Target: DUF632 domain-containing protein from Mesangiospermae.

Target sequence: MVRKEYDQKCKLLRQLESEGRSFHSIDKTRAVVKDLHSRISVAIHRIDSISKKIEDLRDTELQPQLEELIEGYVLPLRA

Starting minibinder: SDDEEQEEIIKKIIAKPLKPPLAEAKKYKKIASSDKLKRKLEKLENGIEEIIDKIENGEIDVEEALEQIDELLR

Predicted complex (target, then binder):
């Protein structure tokens, strides 16, 4: 959805430039596209950071704790 | 169709990508062996779910959503 809107804004910008529209109109459209791209990039990066935090918990806490639990369950049975 | 449309579009790109990490937090919470780890994952699960709900209900704008995401990263 948002990428499609971004693509549409970029297409509009190219069309305005090819039609020889006023510099003011082209410059405003370019500024809008740049701002949208920046805001999308910030959002995606922040969400990726949340994913990284969850992966870090998996790797540094969950997996070692599960391994300890499994070993404690299996090792006593080996007597 | 200007700033308001951009806000609606950005809200949608935040809510959808938050669903996979929500699912991972739920999965890892279910199999966590210690209460301390379960609480860490529960905080992430609840925080992500609340942000998604508020975005989809229109209760917060983009800046508020990003701020709440930043709070989860602390």
């Amino acid at each position: 959805m948002v990428r499609k809107e971004y693509d549409q804004k970029c297409k509009l910008l190219r069309q305005l430039e090819s039609e020889g529209r006023s510099f003011h109109s082209i410059d405003k459209t370019r500024a809008v596209v740049k701002d949208l791209h920046s805001r999308i990039s910030v959002a995606i990066h922040r969400i990726d950071s949340i994913s990284k935090k969850i992966e870090d918990l998996r790797d540094t806490e969950l997996q070692p704790q599960l391994e300890e639990l499994i070993e404690g369950y299996v090792l006593p049975l080996r007597a | 169709s200007d700033d308001e449309e951009q806000e609606e579009i950005i809200k949608k790109i935040i809510a959808k990508p938050l669903k996979p990490p929500l699912a991972e937090a739920k999965k890892y919470k279910k199999i966590a062996s210690s209460d301390k780890l379960k609480r860490k994952l529960e905080k992430l699960e609840n925080g992500i779910e609340e942000i998604i709900d508020k975005i989809e209900n229109g209760e917060i704008d983009v800046e508020e959503a990003l701020e709440q995401i930043d709070e989860l990263l602390r």

All structures and outcomes here come from computation, and none has been measured.

Round 1 makes the binder edit Ile31Gln, and computed binding goes down sharply. Ile31, in helix 1, rests against target Leu62, whereas the glutamine variant has no reliably predicted binding mode. A polar amide is probably a poor partner for that leucine. The starting design remains the reference, the design to beat.

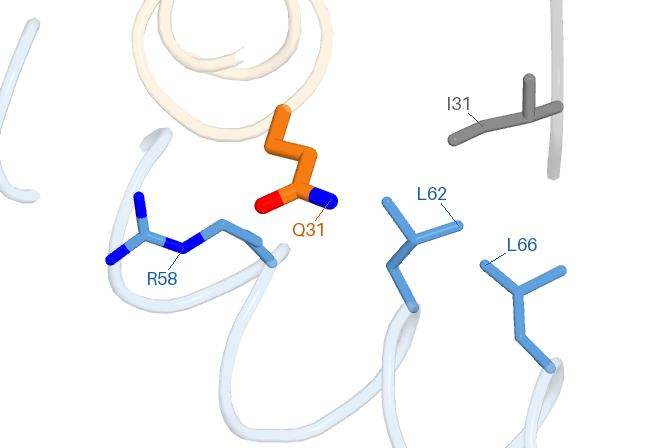
Ile31Gln laid onto the earlier pose near target Arg58, Leu62 and Leu66, with the old side chain gray, the new one orange and target residues blue. These views use one predicted model apiece and draw its polar contacts as dashes; a bond that most other predictions lack is treated as absent in the text.

Round 2 tries Gln6Lys/Glu7Asp/Pro21Ile/Glu24Arg, all in helix 1, and comes out ahead in the prediction. Three positions that only grazed the target now engage it: Lys6 forms a salt bridge with Asp35 and touches Leu36, Ile21 meets Ser51, and Arg24 hydrogen-bonds to Ser51 while pairing with Glu55. Asp7 keeps the existing bridge to target Arg39. Placing positive charges opposite two target acids plausibly helps, though no single edit can take the credit. All four enter the reference.

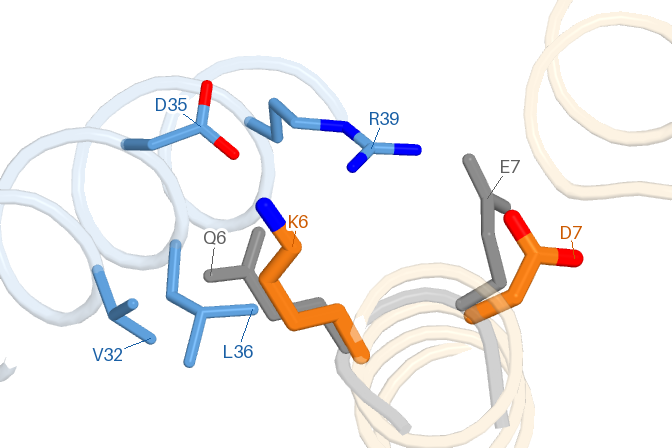
Gln6Lys/Glu7Asp beside target Val32, Asp35, Leu36 and Arg39, with the old binder laid onto the new pose.

Round 3, Tyr28His, is predicted to bind far more weakly. This helix 1 tyrosine lies against target Ile54, Glu55, Arg58 and Leu62 and hydrogen-bonds to Glu55. With histidine, the binder cannot be placed with confidence. The smaller, more polar ring probably cannot cover the same patch, and Tyr28 stays.

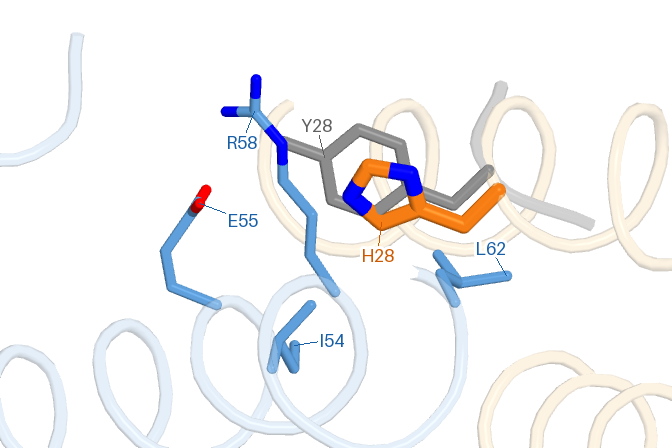
Tyr28His among target Ile54, Glu55, Arg58 and Leu62.

In round 4, Asp2Glu/Asp7Asn/Arg24Ala/Leu72Ile is much inferior by the score. Glu2 picks up target Val32, but Asn7 drops the bridge to Arg39, and Ala24 is too short to reach Ser51 or Glu55. In helix 3, position 72 loses its backbone hydrogen bond to target Lys53. Shedding these polar links together could explain the fall, and the set is discarded.

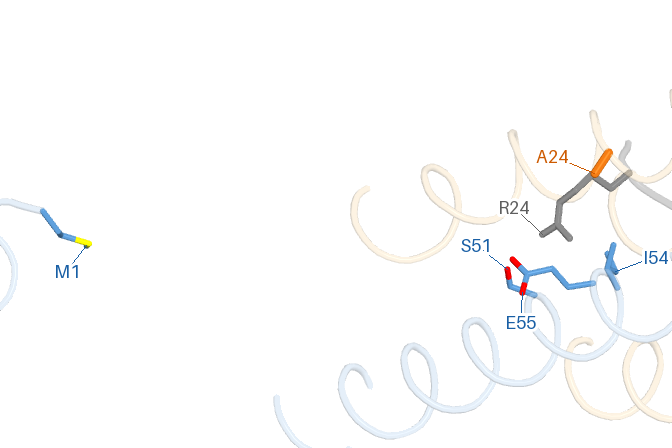
Arg24Ala with target Ser51, Ile54 and Glu55.

Round 5 brings Asp3Glu, and computed binding goes up. Near the beginning of helix 1, Asp3 has no lasting contact with the target, while Glu3 forms a salt bridge with its Arg39. The extra methylene seems to supply the necessary reach, outweighing a close approach to the like-charged target Asp35. Glu3 joins the reference.

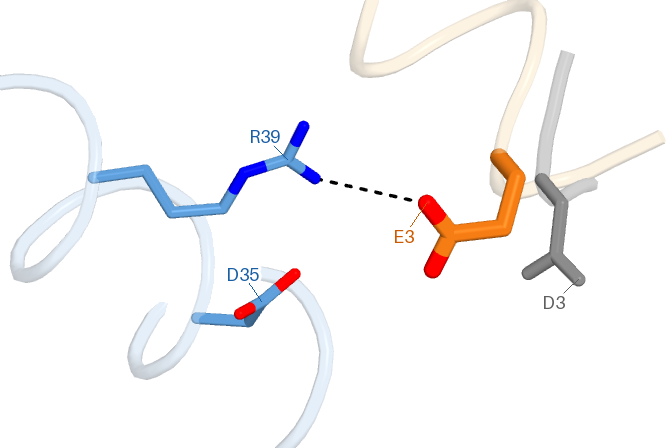
Asp3Glu with target Asp35 and Arg39.

Round 6 combines Arg24Ile/Ile31Arg/Ile48Val/Leu72Val and falls far behind in the prediction. In the reference, Arg24 engages target Ser51 and Glu55, Ile31 meets Leu62, Ile48 in helix 2 meets Ile50, and Leu72 has the backbone bond to Lys53. The variant gives no dependable complex. Arginine at 31 may repeat glutamine's mismatch with a nonpolar partner, but the edits cannot be separated. None is kept.

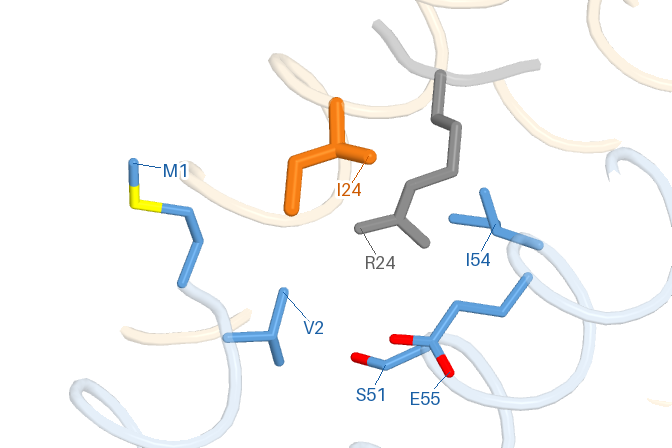
Arg24Ile near target Ser51, Ile54 and Glu55.

With Arg24Ala/Tyr28His/Lys40Arg/Leu72Ala in round 7, computed binding drops steeply. The edits touch the binder's links to target Glu55 and Lys53, plus the salt bridge from Lys40 in helix 2 to target Glu61. The new arrangement is too uncertain to read. Tyr28His was damaging alone and may suffice here, so little can be learned about Lys40Arg. The reference holds.

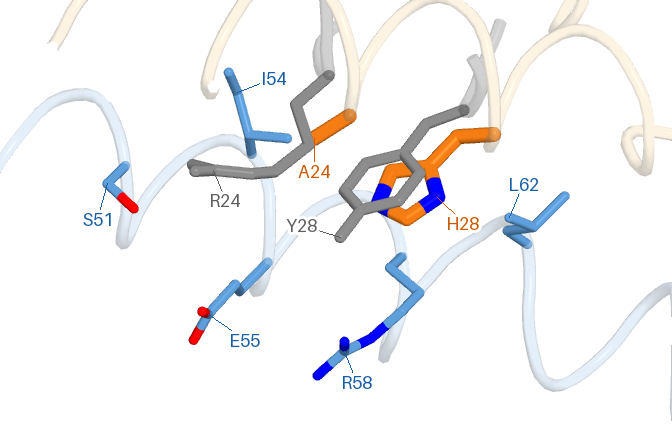
Arg24Ala/Tyr28His with target Ser51, Ile54, Glu55, Arg58 and Leu62.

Round 8 tests Glu3Trp/Tyr28Lys/Ala32Lys/Ile48Phe, which is predicted to bind much more weakly. It removes the acid paired with target Arg39 and the ring over Ile54 and Leu62, adds a loop charge near Leu62, and enlarges the side chain facing Ile50. No trustworthy placement emerges. Losing Tyr28 is again a reasonable suspect among several, and the set is dropped.

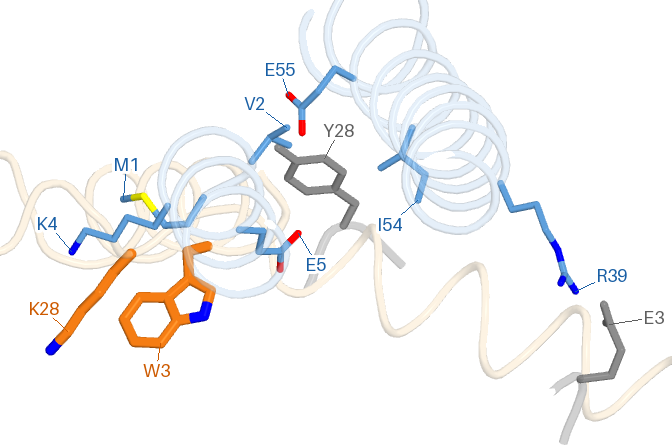
Glu3Trp/Tyr28Lys laid onto the earlier pose, with target residues including Arg39, Ile54 and Glu55.

Round 9, Val62Glu in helix 3, comes out behind in the prediction. The valine only brushes target Arg39, and the glutamate forms a salt bridge with it. However, binder Glu3 loses its own bridge to that arginine, and Tyr28 loses packing against target Glu55. The two acids may be competing for one partner, so the new bridge merely replaces an old one. Val62 stays.

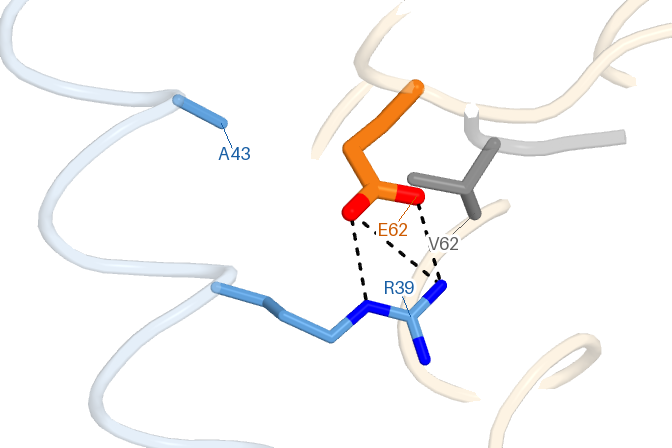
Val62Glu beside target Arg39 and Ala43.

Round 10 makes Ile10Glu in helix 1, and computed binding goes down. Ile10 sits against target Leu36 and Arg39, whereas Glu10 bridges to Arg39 but gives up Leu36. Other contacts rearrange, with binder Asp7 gaining a bridge to Arg39 and Ile48 leaving target Ile50. Nonpolar packing appears to be worth more here than another charge pair, and Ile10 is retained.

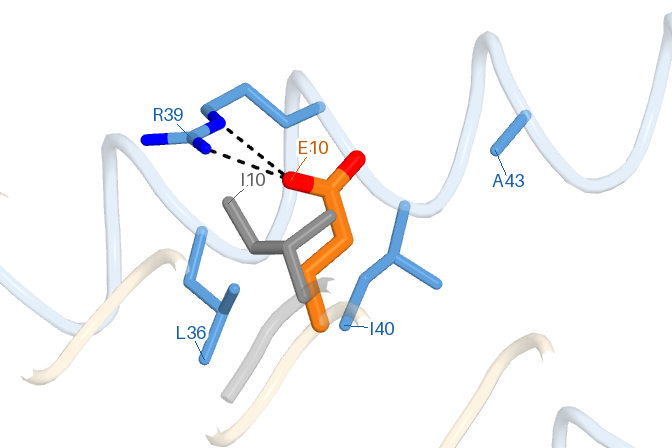
Ile10Glu among target Leu36, Arg39, Ile40 and Ala43.

In round 11, Lys6Glu/Pro17Leu/Tyr28Ile/Glu64Asp is far inferior by the score. Reversing the charge at 6 gains a bridge to target Arg39 but turns the Asp35 pairing into a like-charge encounter. Leu17 reaches target Ile44, Ile28 keeps Ile54 and Arg58 but loses Glu55 and Leu62, and position 64 remains off the interface. The binder also shifts, breaking Glu3's bridge and Arg24's hydrogen bond to target Ser51. Any of these losses could contribute, and the reference is unchanged.

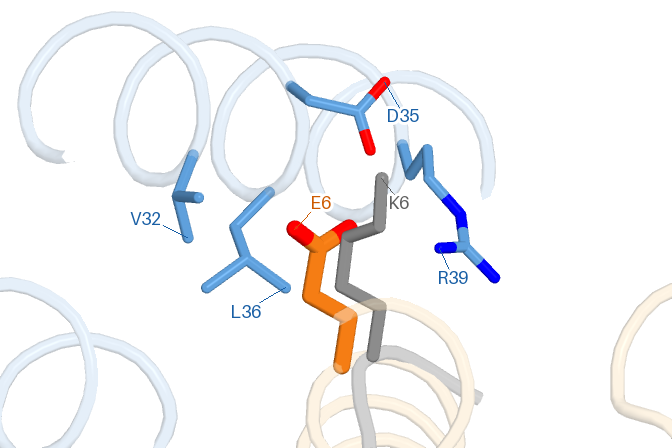
Lys6Glu with target Val32, Asp35, Leu36 and Arg39.

Round 12, Ser33Val, leaves computed binding about level. In the loop after helix 1, serine skims target Gln65, Leu66 and Leu69, while valine settles against Gln65 and Leu66. The added contact brings no clear benefit, so Ser33 stays.

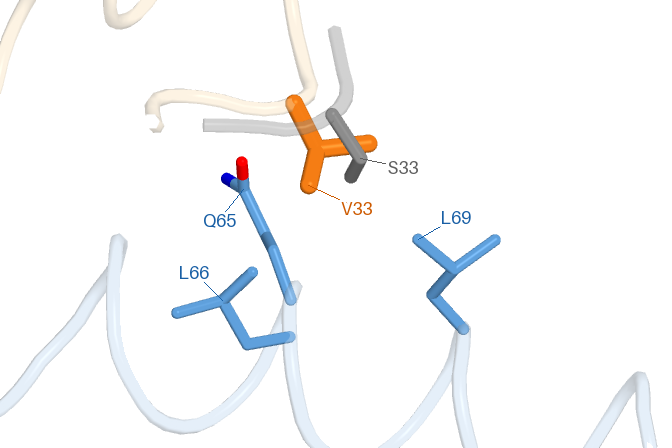
Ser33Val near target Gln65, Leu66 and Leu69.

Round 13 introduces Ile69Met, and the design is predicted to bind more tightly. This helix 3 position already touches target Arg46 and Ile50, and methionine adds Ile47. Its longer, flexible chain probably fits that largely nonpolar patch better. Elsewhere, binder Ile10 gains target Ile40 and Tyr28 gains a hydrogen bond to Arg58, although Leu44 eases away from Lys53. Met69 is carried forward.

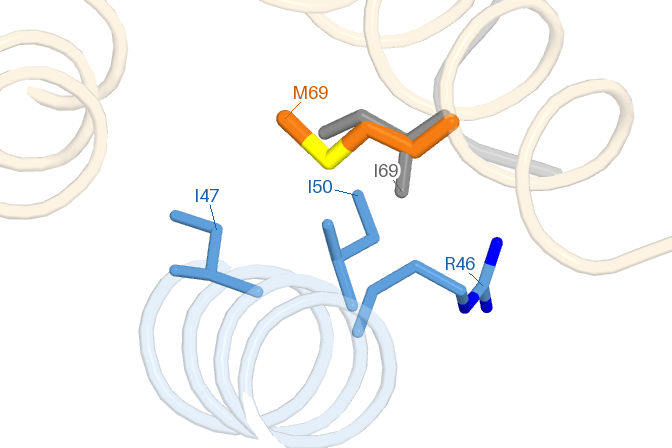
Ile69Met with target Arg46, Ile47 and Ile50.

With Leu41Ala in round 14, computed binding goes down a long way. Leu41 in helix 2 leans on target Leu57, and the alanine variant yields no convincing docked structure. Trimming the side chain may leave a gap at the interface or loosen the binder's own helical bundle. The reference keeps Leu41.

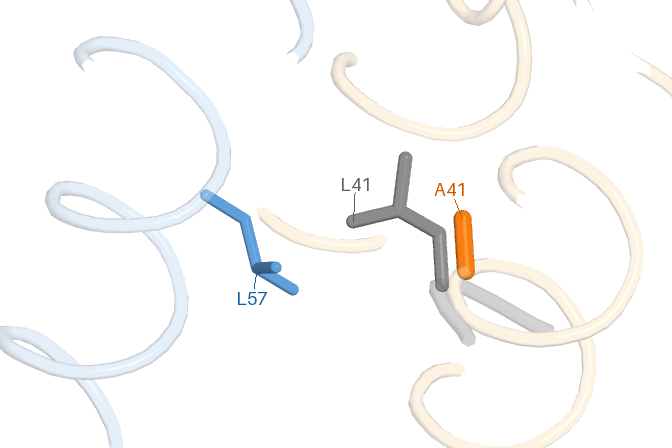
Leu41Ala laid onto the earlier pose beside target Leu57.

Round 15, Leu66Tyr in helix 3, is inferior by the score. Tyrosine preserves leucine's contacts with target Ala43 and Arg46, adds Val42 and hydrogen-bonds to the Arg39 backbone. Yet binder Ile10 loses target Ile40, Ile21 loses Ile47, and Tyr28 loses its bond to Arg58. The bulkier ring may improve its local fit at the expense of helix 1. It is not adopted.

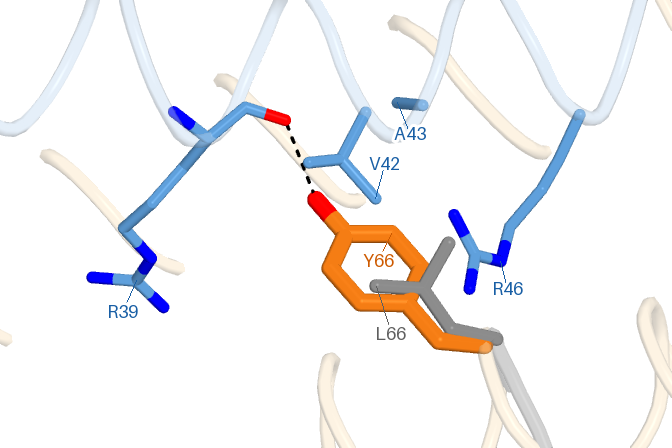
Leu66Tyr with target Arg39, Val42, Ala43 and Arg46, the old binder laid onto the new pose.

Round 16 tries Leu44Gln in helix 2 and comes out far behind in the prediction. Both side chains make only glancing contact with target Ile54 and Leu57, so the direct contacts do not explain a fall this large. Binder Ile21 and Ile48 lose packing against target Ile47 and Ile50, respectively, which suggests that Leu44 helps position other interface residues. The leucine stays.

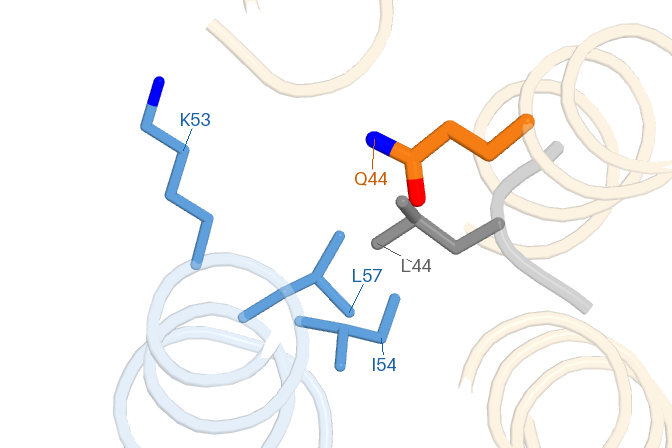
Leu44Gln near target Lys53, Ile54 and Leu57.

The best design overall is the reference from round 13, which carries Asp3Glu/Gln6Lys/Glu7Asp/Pro21Ile/Glu24Arg/Ile69Met and is predicted to bind far more tightly than the start.

Final sequence: SDEEEKDEIIKKIIAKPLKPILARAKKYKKIASSDKLKRKLEKLENGIEEIIDKIENGEIDVEEALEQMDELLR

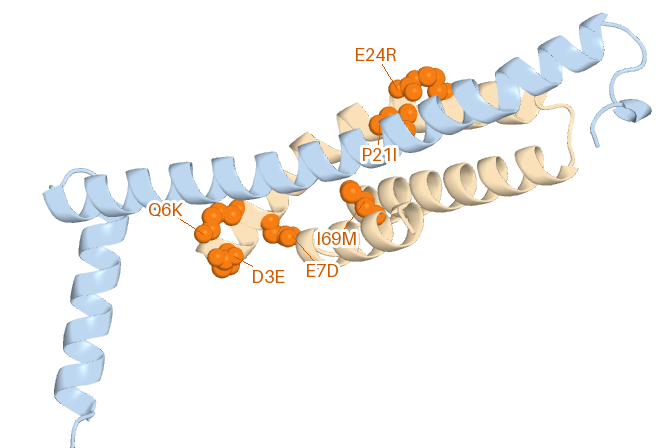
The whole final complex, with the target pale blue, the binder pale orange and side chains that differ from the start as orange spheres.

Against this target, the predictions favor a binder that covers a long nonpolar stripe on its helical surface. That means aliphatic side chains such as Ile10 against target Leu36 and Ile40, Met69 against Ile47 and Ile50, Leu41 against Leu57, and Ile31 against Leu62. Binder position 28 does best with tyrosine, which combines broad packing with hydrogen bonds to target Glu55 and Arg58. Leucine is preferred to glutamine at binder position 44 and to tyrosine at 66.

Along the edges, the predictions favor long, complementary charged side chains: Glu3 for target Arg39 and, on evidence from grouped edits only, Lys6 for Asp35 and Arg24 for Glu55. They disfavor making the nonpolar positions polar, shortening Leu41, replacing Tyr28, crowding more acids around target Arg39, and adding bulk that gains local contacts while losing others along the interface.